Student: The target is acyl carrier protein from Paenibacillus: MEITVESRMREIFKSYSVVMSEEELDTPLDELWGVDSITHVQILTTIAQEYNFKITDEDFLFSDLTTFNNIVVFVKQKSA

The starting antibody Fv, numbered sequentially along each chain, is: VH: EVKLHQSGAELVNPGASVKISCKAPGYTFEYLVIEWVKQRPGHGLEWIGEINVRSGKTNYNEKFKDKATFTADTSSNTAYMQLSSLTSDDSAVYYCAKNFYDYWGQGTTVTVSS VL: DIELTQSPSSMYASLGERVTITCKASQDVSNLLNWFQQKPGKSPKTLIYHAAFLFDGVPSRFSGSGSGQDYSLIISSLEFEDMGIYYCLQSFDLTDTFGGGTKLELK

Predicted starting complex, target first:
């Protein structure tokens, strides 16, 4: 897989009508326009499907999956 | 290999509507993003918009927001684009593509009689 | 909308020649820039993803480069089968836009 995680994730977020400035990559997703709890989960599970892993209940509780950049780190760890 | 199969050519009257289908058989249709693209004879490619099948969210090119409507049917693994109020400017080949353009359909030619 | 300006609009080139096609965006598109090839009578075909990633099955003579606003598609040694029209596309904002295309013809 040669596509960068950041670029594919931006495409996935965009398909959920979420486009972020550079400063917003560290903004909690629930503070972004158009991201409710359903959209947040759909984005995460779409990413998990793309990279062929599952997000466990423990991941939700103990991983900081609240910003774009933190999700990128998480995906890179799950894909390594 | 998953292929996109589009519906056949359409010859339609001005003012009518047409509905183009894009069938994507496969186990992951719910997770698809379907792009729609227009190409008039002798012209380049023009993005119409996209639909996120899972959420139902759409992004339309402002130029086409009153022309095109996207839907998807997960029971048939088929995405649709309806074009309304057809004029000669709508005569074109229309393509669907999936997952951020990694695969393209074969195209559907729409000809609006004048 | 983000505008993409391709150069040249058309060109002739000889077999074995190195060909470079450029795409300039009206703003930074953060490498969300794709390249497509369309042969006469066929659907477009993806060559390059995200500025530089070669799509599966695309010959290694194709490559992409660039960042920010300036991107290039390079064919290291032109082959007969490379005739067609080449398009760039940006997918950075909510509205995707294509470049105007570059028609490549063999001498």
């Amino acid at each position: 897989m040669e596509i960068t995680v950041e670029s594919r994730m931006r495409e996935i977020f965009k398909s959920y009508s979420v486009v972020m400035s550079e400063e917003e990559l560290d903004t909690p997703l629930d503070e972004l326009w158009g991201v409710d709890s359903i959209t947040h989960v759909q984005i995460l599970t779409t990413i998990a499907q793309e990279y062929n892993f599952k997000i466990t209940d423990e991941d939700f509780l103990f991983s900081d999956l609240t910003t774009f950049n933190n999700i990128v780190v998480f995906v890179k760890q799950k894909s390594a | 290999e998953v292929k996109l199969h589009q519906s056949g050519a359409e010859l339609v009257n001005p003012g009518a509507s047409v509905k183009i289908s894009c069938k994507a058989p496969g186990y992951t249709f719910e997770y698809l993003v379907i792009e729609w693209v227009k190409q008039r004879p002798g012209h380049g490619l023009e993005w119409i918009g996209e639909i996120n099948v899972r959420s139902g969210k759409t992004n339309y090119n402002e130029k086409f927001k009153d022309k095109a409507t996207f839907t998807a049917d997960t029971s048939s693994n088929t995405a649709y684009m309806q074009l309304s109020s057809l004029t000669s400017d709508d005569s074109a080949v229309y393509y669907c593509a999936k997952n951020f353009y990694d695969y393209w359909g074969q195209g559907t030619t729409v000809t609006v009689s004048s | 909308d983000i505008e993409l300006t391709q150069s040249p609009s058309s060109m002739y080139a000889s077999l074995g020649e190195r060909v470079t096609i450029t795409c300039k965006a009206s703003q930074d598109v953060s490498n969300l820039l794709n390249w497509f090839q369309q042969k006469p009578g066929k659907s477009p075909k993806t060559l390059i993803y995200h500025a530089a990633f070669l799509f599966d099955g695309v010959p290694s003579r194709f490559s992409g480069s660039g960042s920010g606003q300036d991107y290039s598609l390079i064919i290291s040694s032109l082959e007969f089968e490379d005739m067609g029209i080449y398009y760039c596309l940006q997918s950075f904002d909510l509205t995707d836009t294509f470049g105007g295309g570059t028609k490549l013809e063999l001498k």

Tutor: All structures and outcomes here are computed predictions, not measurements.

Student: VL L32 touches target S7, R10 and E11, while VL H50 touches S7, R8 and E11, hydrogen-bonding to the last. Do VL L32R and H50Q impair binding?

Tutor: Yes, predicted binding is severely impaired, and the mutant has no reliable placement. Arginine near target R10 may be repelled, or the histidine may be missed.

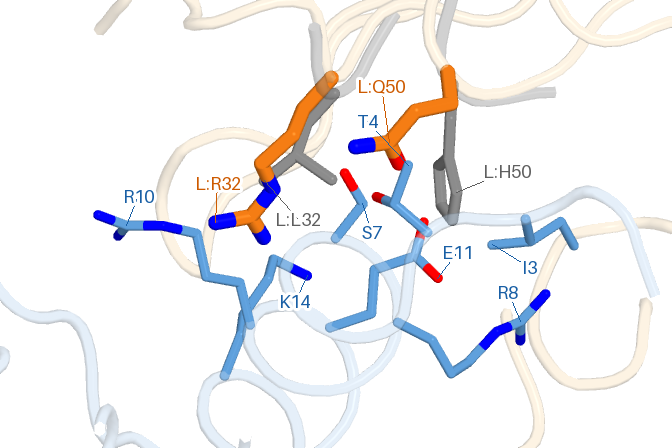
VL L32R and H50Q overlaid on the parent pose near target S7, R10 and E11, with old side chains gray, new ones orange and target residues blue. In every panel, a dashed line is a polar contact in that particular model; the description keeps to bonds found in a majority of the models.

Student: Does VL H50F, with S91E at a position grazing target E11 and K14, make a better binder?

Tutor: No, a far worse one in prediction, with no trustworthy pose. Phenylalanine cannot hydrogen-bond to target E11, and the added glutamate might repel it.

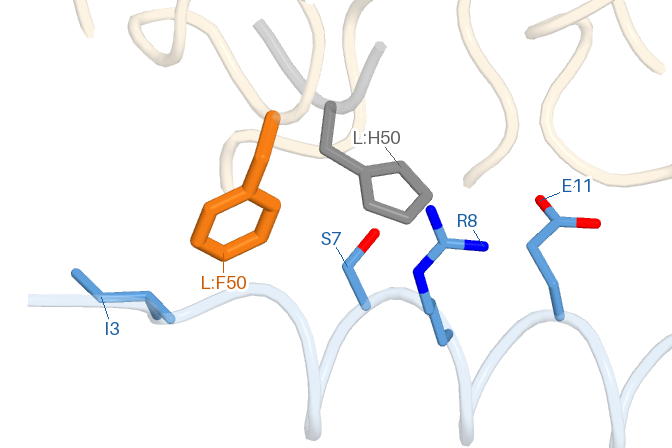
VL H50F near target S7, R8 and E11.

Student: VL L94 rests against target S17 and V19. I only have budget for improvements; does VL L94N with H50S qualify?

Tutor: It doesn't; predicted binding plunges and the pose is unresolved. Serine may be too short to reach target E11, and asparagine too polar for V19.

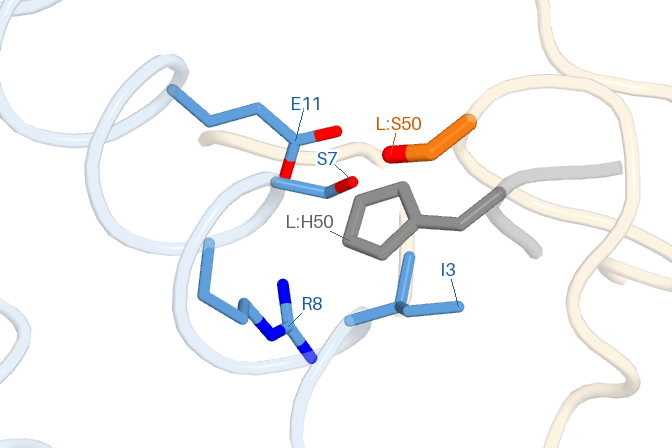
VL H50S near target S7, R8 and E11.

Student: VH S55 touches target Y16. How does VH S55L look alongside VL L32I, beside target S7, R10 and E11?

Tutor: Poor; modelled binding deteriorates. VH L55 still meets Y16, but VL I32 keeps only R10. The pose shifts, and VH Y31 loses target T46 and Q49. Isoleucine's branching may fit badly, though either mutation could be responsible.

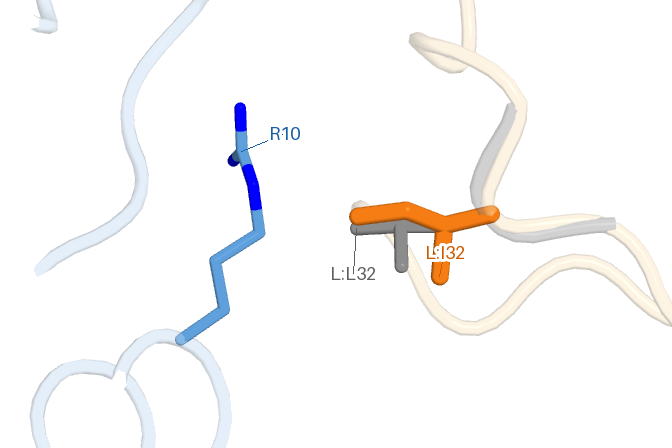
VL L32I near target R10, with the parent overlaid on the new pose.

Student: VL D96 forms a salt bridge with target K14. What would you expect from VL D96E with L32Y?

Tutor: Expect roughly unchanged binding. Glutamate keeps the bridge, and tyrosine keeps leucine's contacts while hydrogen-bonding to the target S7 backbone. VH E50 loses its own bridge to K14, so gains and losses may cancel. The parent sequence stays.

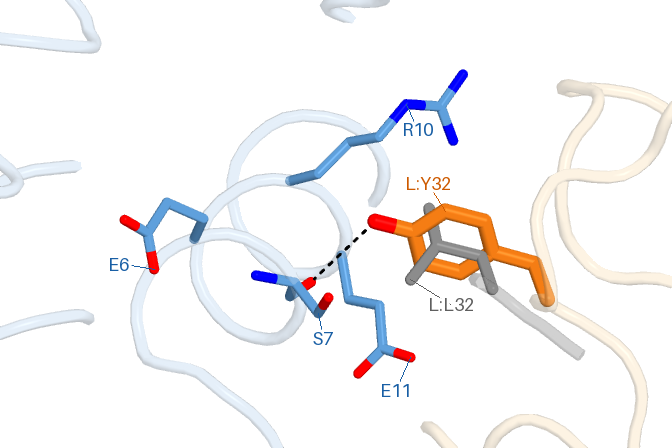
VL L32Y near target S7, R10 and E11.

Student: VH R54 touches target Q42 and hydrogen-bonds to T45. Does VH R54D with VL L32G make the binder stick better?

Tutor: No, predicted binding is much worse, with no dependable pose. Both mutations shorten contacting side chains, probably leaving gaps.

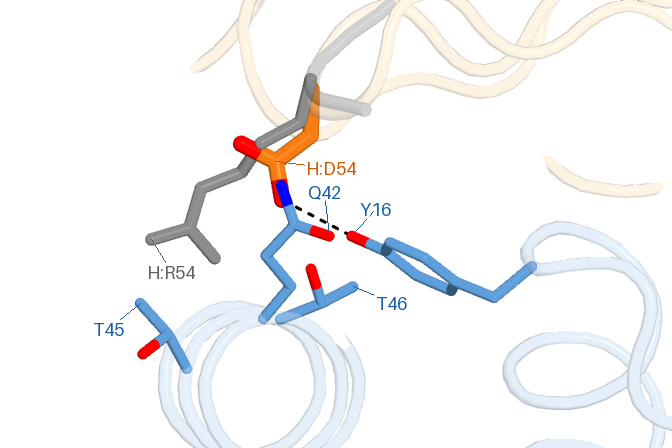
VH R54D near target Q42 and T45.

Student: VH Y31 lies against target T46 and Q49. Does VH Y31F, with R54Y beside Q42 and T45, impair binding?

Tutor: No, it improves predicted binding, and this becomes the parent sequence. VH F31 meets T45 and Q49, while Y54 covers Q42 and T45 without arginine's hydrogen bond. Aromatic faces may suit this helix, though the pair shares the credit.

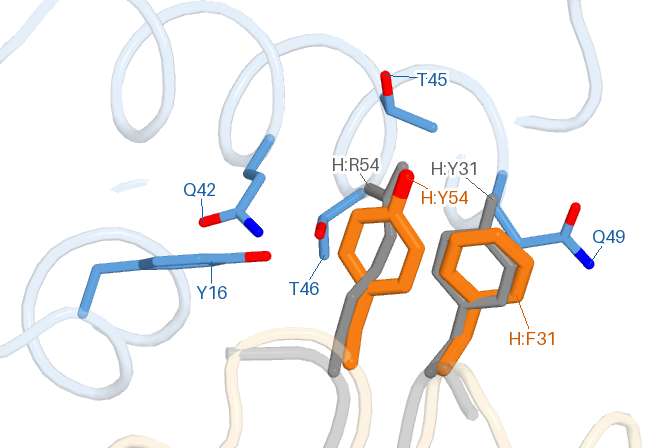
VH Y31F and R54Y near target Q42, T45, T46 and Q49.

Student: VL F92 brushes target R10, V19 and M20. Does VL F92Y with VH F31V, at that T45 and Q49 contact, make a better binder?

Tutor: No, a worse one in prediction. VL Y92 remains peripheral, while VH V31 touches only T46, suggesting valine is too small to span the patch.

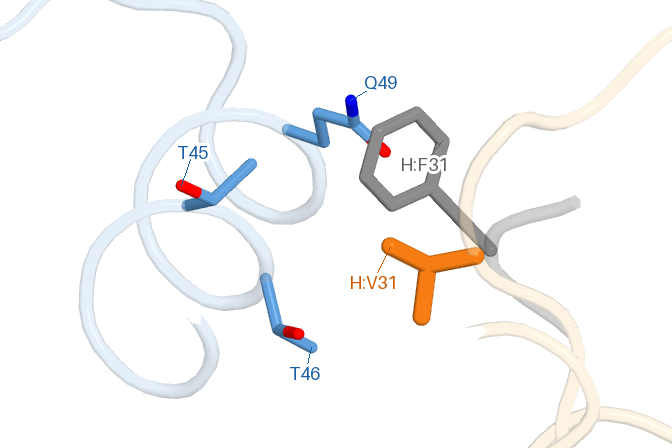
VH F31V near target T45, T46 and Q49.

Student: Do VL L94M and D96W, replacing the target S17 and V19 contacts and a K14 bridge, earn a place in my budget?

Tutor: They don't; computed binding falls sharply. Methionine keeps both contacts and adds a backbone hydrogen bond to K14. Tryptophan touches that lysine but cannot balance its charge, the likelier problem.

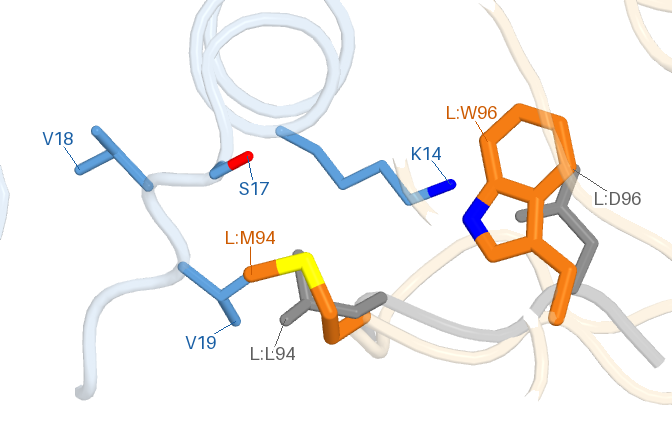
VL L94M and D96W near target K14, S17 and V19.

Student: How does VL H50L, at the hydrogen bond to target E11, look with VL S91G, which only skirts E11 and K14?

Tutor: Very poor; predicted binding collapses, leaving no credible pose. Leucine cannot supply that bond, and glycine may loosen the loop.

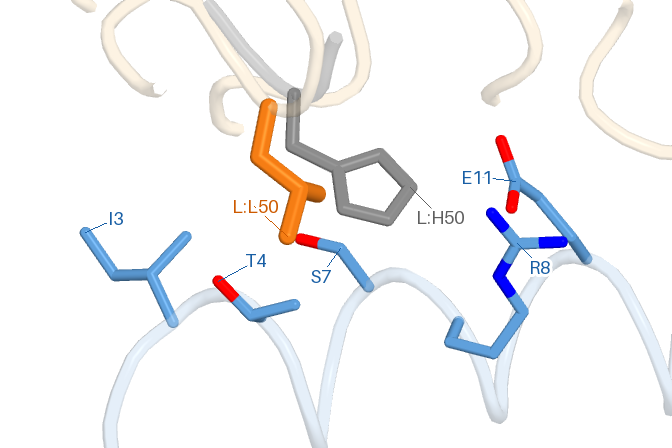
VL H50L overlaid on the parent pose near target S7, R8 and E11.

Student: VH E50 makes a salt bridge to target K14, and VH N99 grazes R8. What would you expect from VH E50W and N99D?

Tutor: Expect stronger binding, probably; both mutations join the parent sequence. VH W50 lies against K14 and S15, while D99 has no consistent contact. VH F100 and the VL S91 backbone also gain K14, although VH N59 loses its hydrogen bonds. Enclosing the lysine while VL D96 balances its charge may help, but neither mutation is isolated.

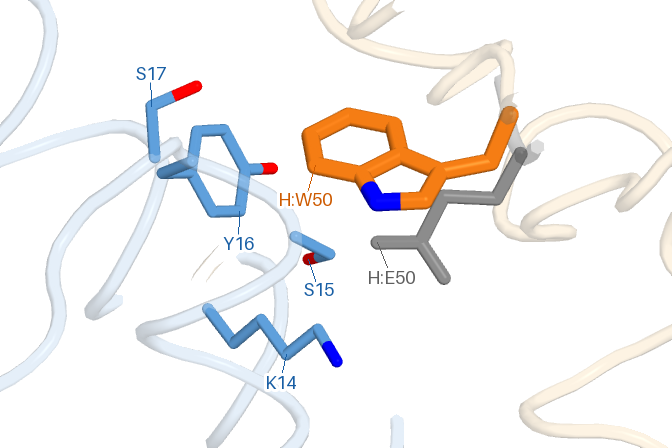
VH E50W near target K14 and S15.

Student: VH F31 now touches target T45, T46 and Q49, and VL F53 covers M1, E2 and I3. Do VH F31Y and VL F53K make it stick better?

Tutor: No, modelled binding is far worse. VH Y31 retains only Q49, and VL K53 hardly reaches target T4. Losing nonpolar coverage at both sites is a plausible cause.

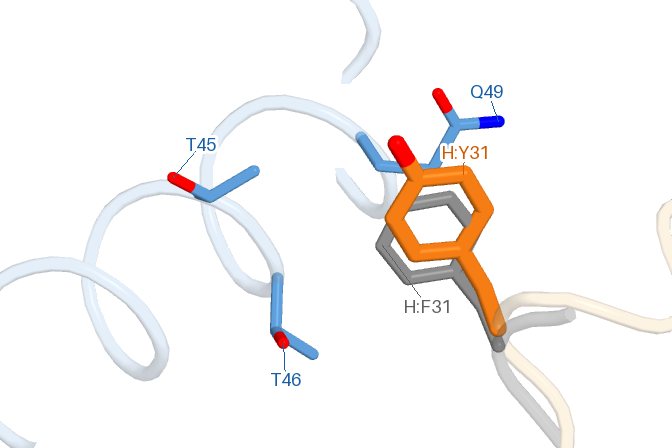
VH F31Y near target T45, T46 and Q49.

Student: VL H50 now touches target I3 and S7 besides bonding to E11. Does VL H50Q, with F53Y at the target's N-terminus, impair binding?

Tutor: Yes, predicted binding is impaired. Glutamine touches S7 and hydrogen-bonds to T4 instead of E11, while tyrosine meets M1 and T4. VH D102 gains a salt bridge to target R8, apparently too little compensation.

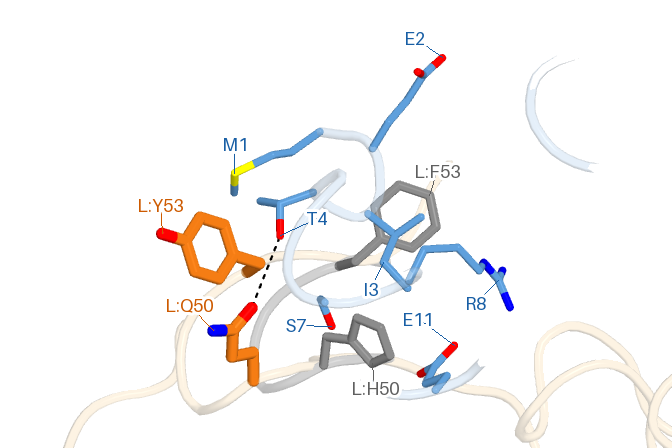
VL H50Q and F53Y near target M1, T4, S7 and E11.

Student: VH F100 sits against target E11, K14 and S15, and VH V33 skims S15. Do VH F100R and V33N make a better binder?

Tutor: No, a much worse one in prediction. Asparagine contacts S15. Arginine forms a salt bridge with target E50 but sits beside positively charged R8, and VH W50 loses K14. Repulsion and lost packing probably outweigh the bridge.

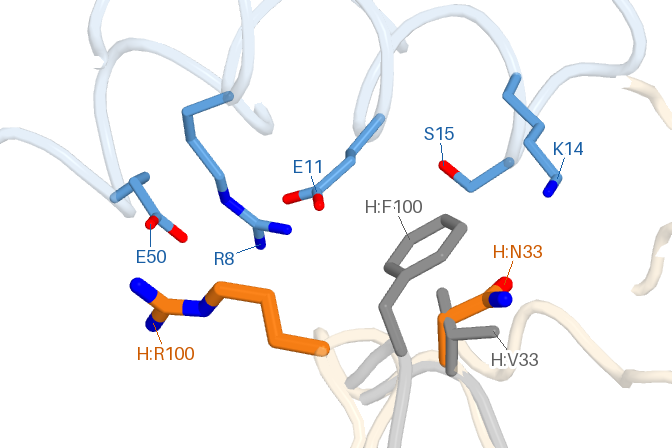
VH F100R and V33N near target R8, S15 and E50.

Student: Does VH F100V, with VL L94E beside target S17 and V19, qualify for my budget?

Tutor: It doesn't; predicted binding drops steeply. Valine keeps only E11, glutamate only V19, and VH W50 again loses K14. The phenyl ring may support the packing around that lysine, and a charge probably suits V19 poorly.

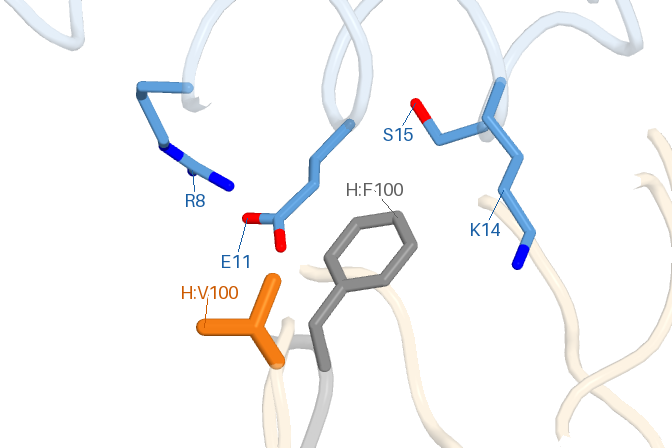
VH F100V near target E11, K14 and S15.

Student: Which design is best overall?

Tutor: The one carrying VH Y31F, E50W, R54Y and N99D, with VL unchanged, is predicted best, with a confidently modelled interface: VH: EVKLHQSGAELVNPGASVKISCKAPGYTFEFLVIEWVKQRPGHGLEWIGWINVYSGKTNYNEKFKDKATFTADTSSNTAYMQLSSLTSDDSAVYYCAKDFYDYWGQGTTVTVSS VL: DIELTQSPSSMYASLGERVTITCKASQDVSNLLNWFQQKPGKSPKTLIYHAAFLFDGVPSRFSGSGSGQDYSLIISSLEFEDMGIYYCLQSFDLTDTFGGGTKLELK

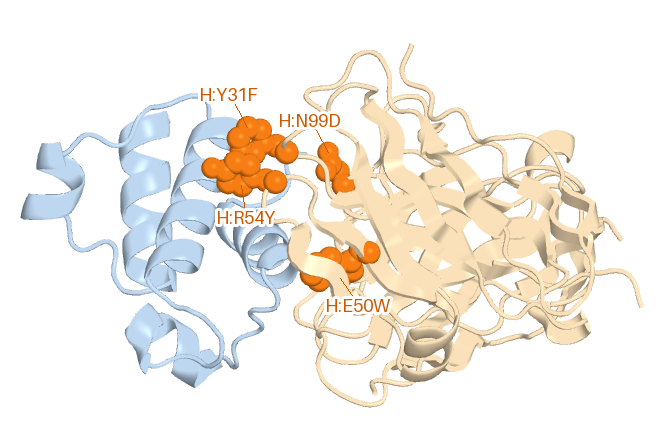
The final complex, with target pale blue, binder pale orange and mutated side chains as orange spheres.

Student: What does this target want from a binder?

Tutor: The predictions favor surrounding target K14 with aromatics at VH 50 and 100 and an acid at VL 96. They favor histidine at VL 50 for target E11, and VH F31 and Y54 along the helix from target Q42 to Q49. Leucine or tyrosine appears to fit VL 32, while VL F53 covers the target's N-terminus and VL L94 covers V19.

They disfavor replacing VL H50, shrinking these contact residues, removing the VL 96 charge, or putting arginine near target R8 and R10. Because every mutant pairs two mutations, each preference remains an inference.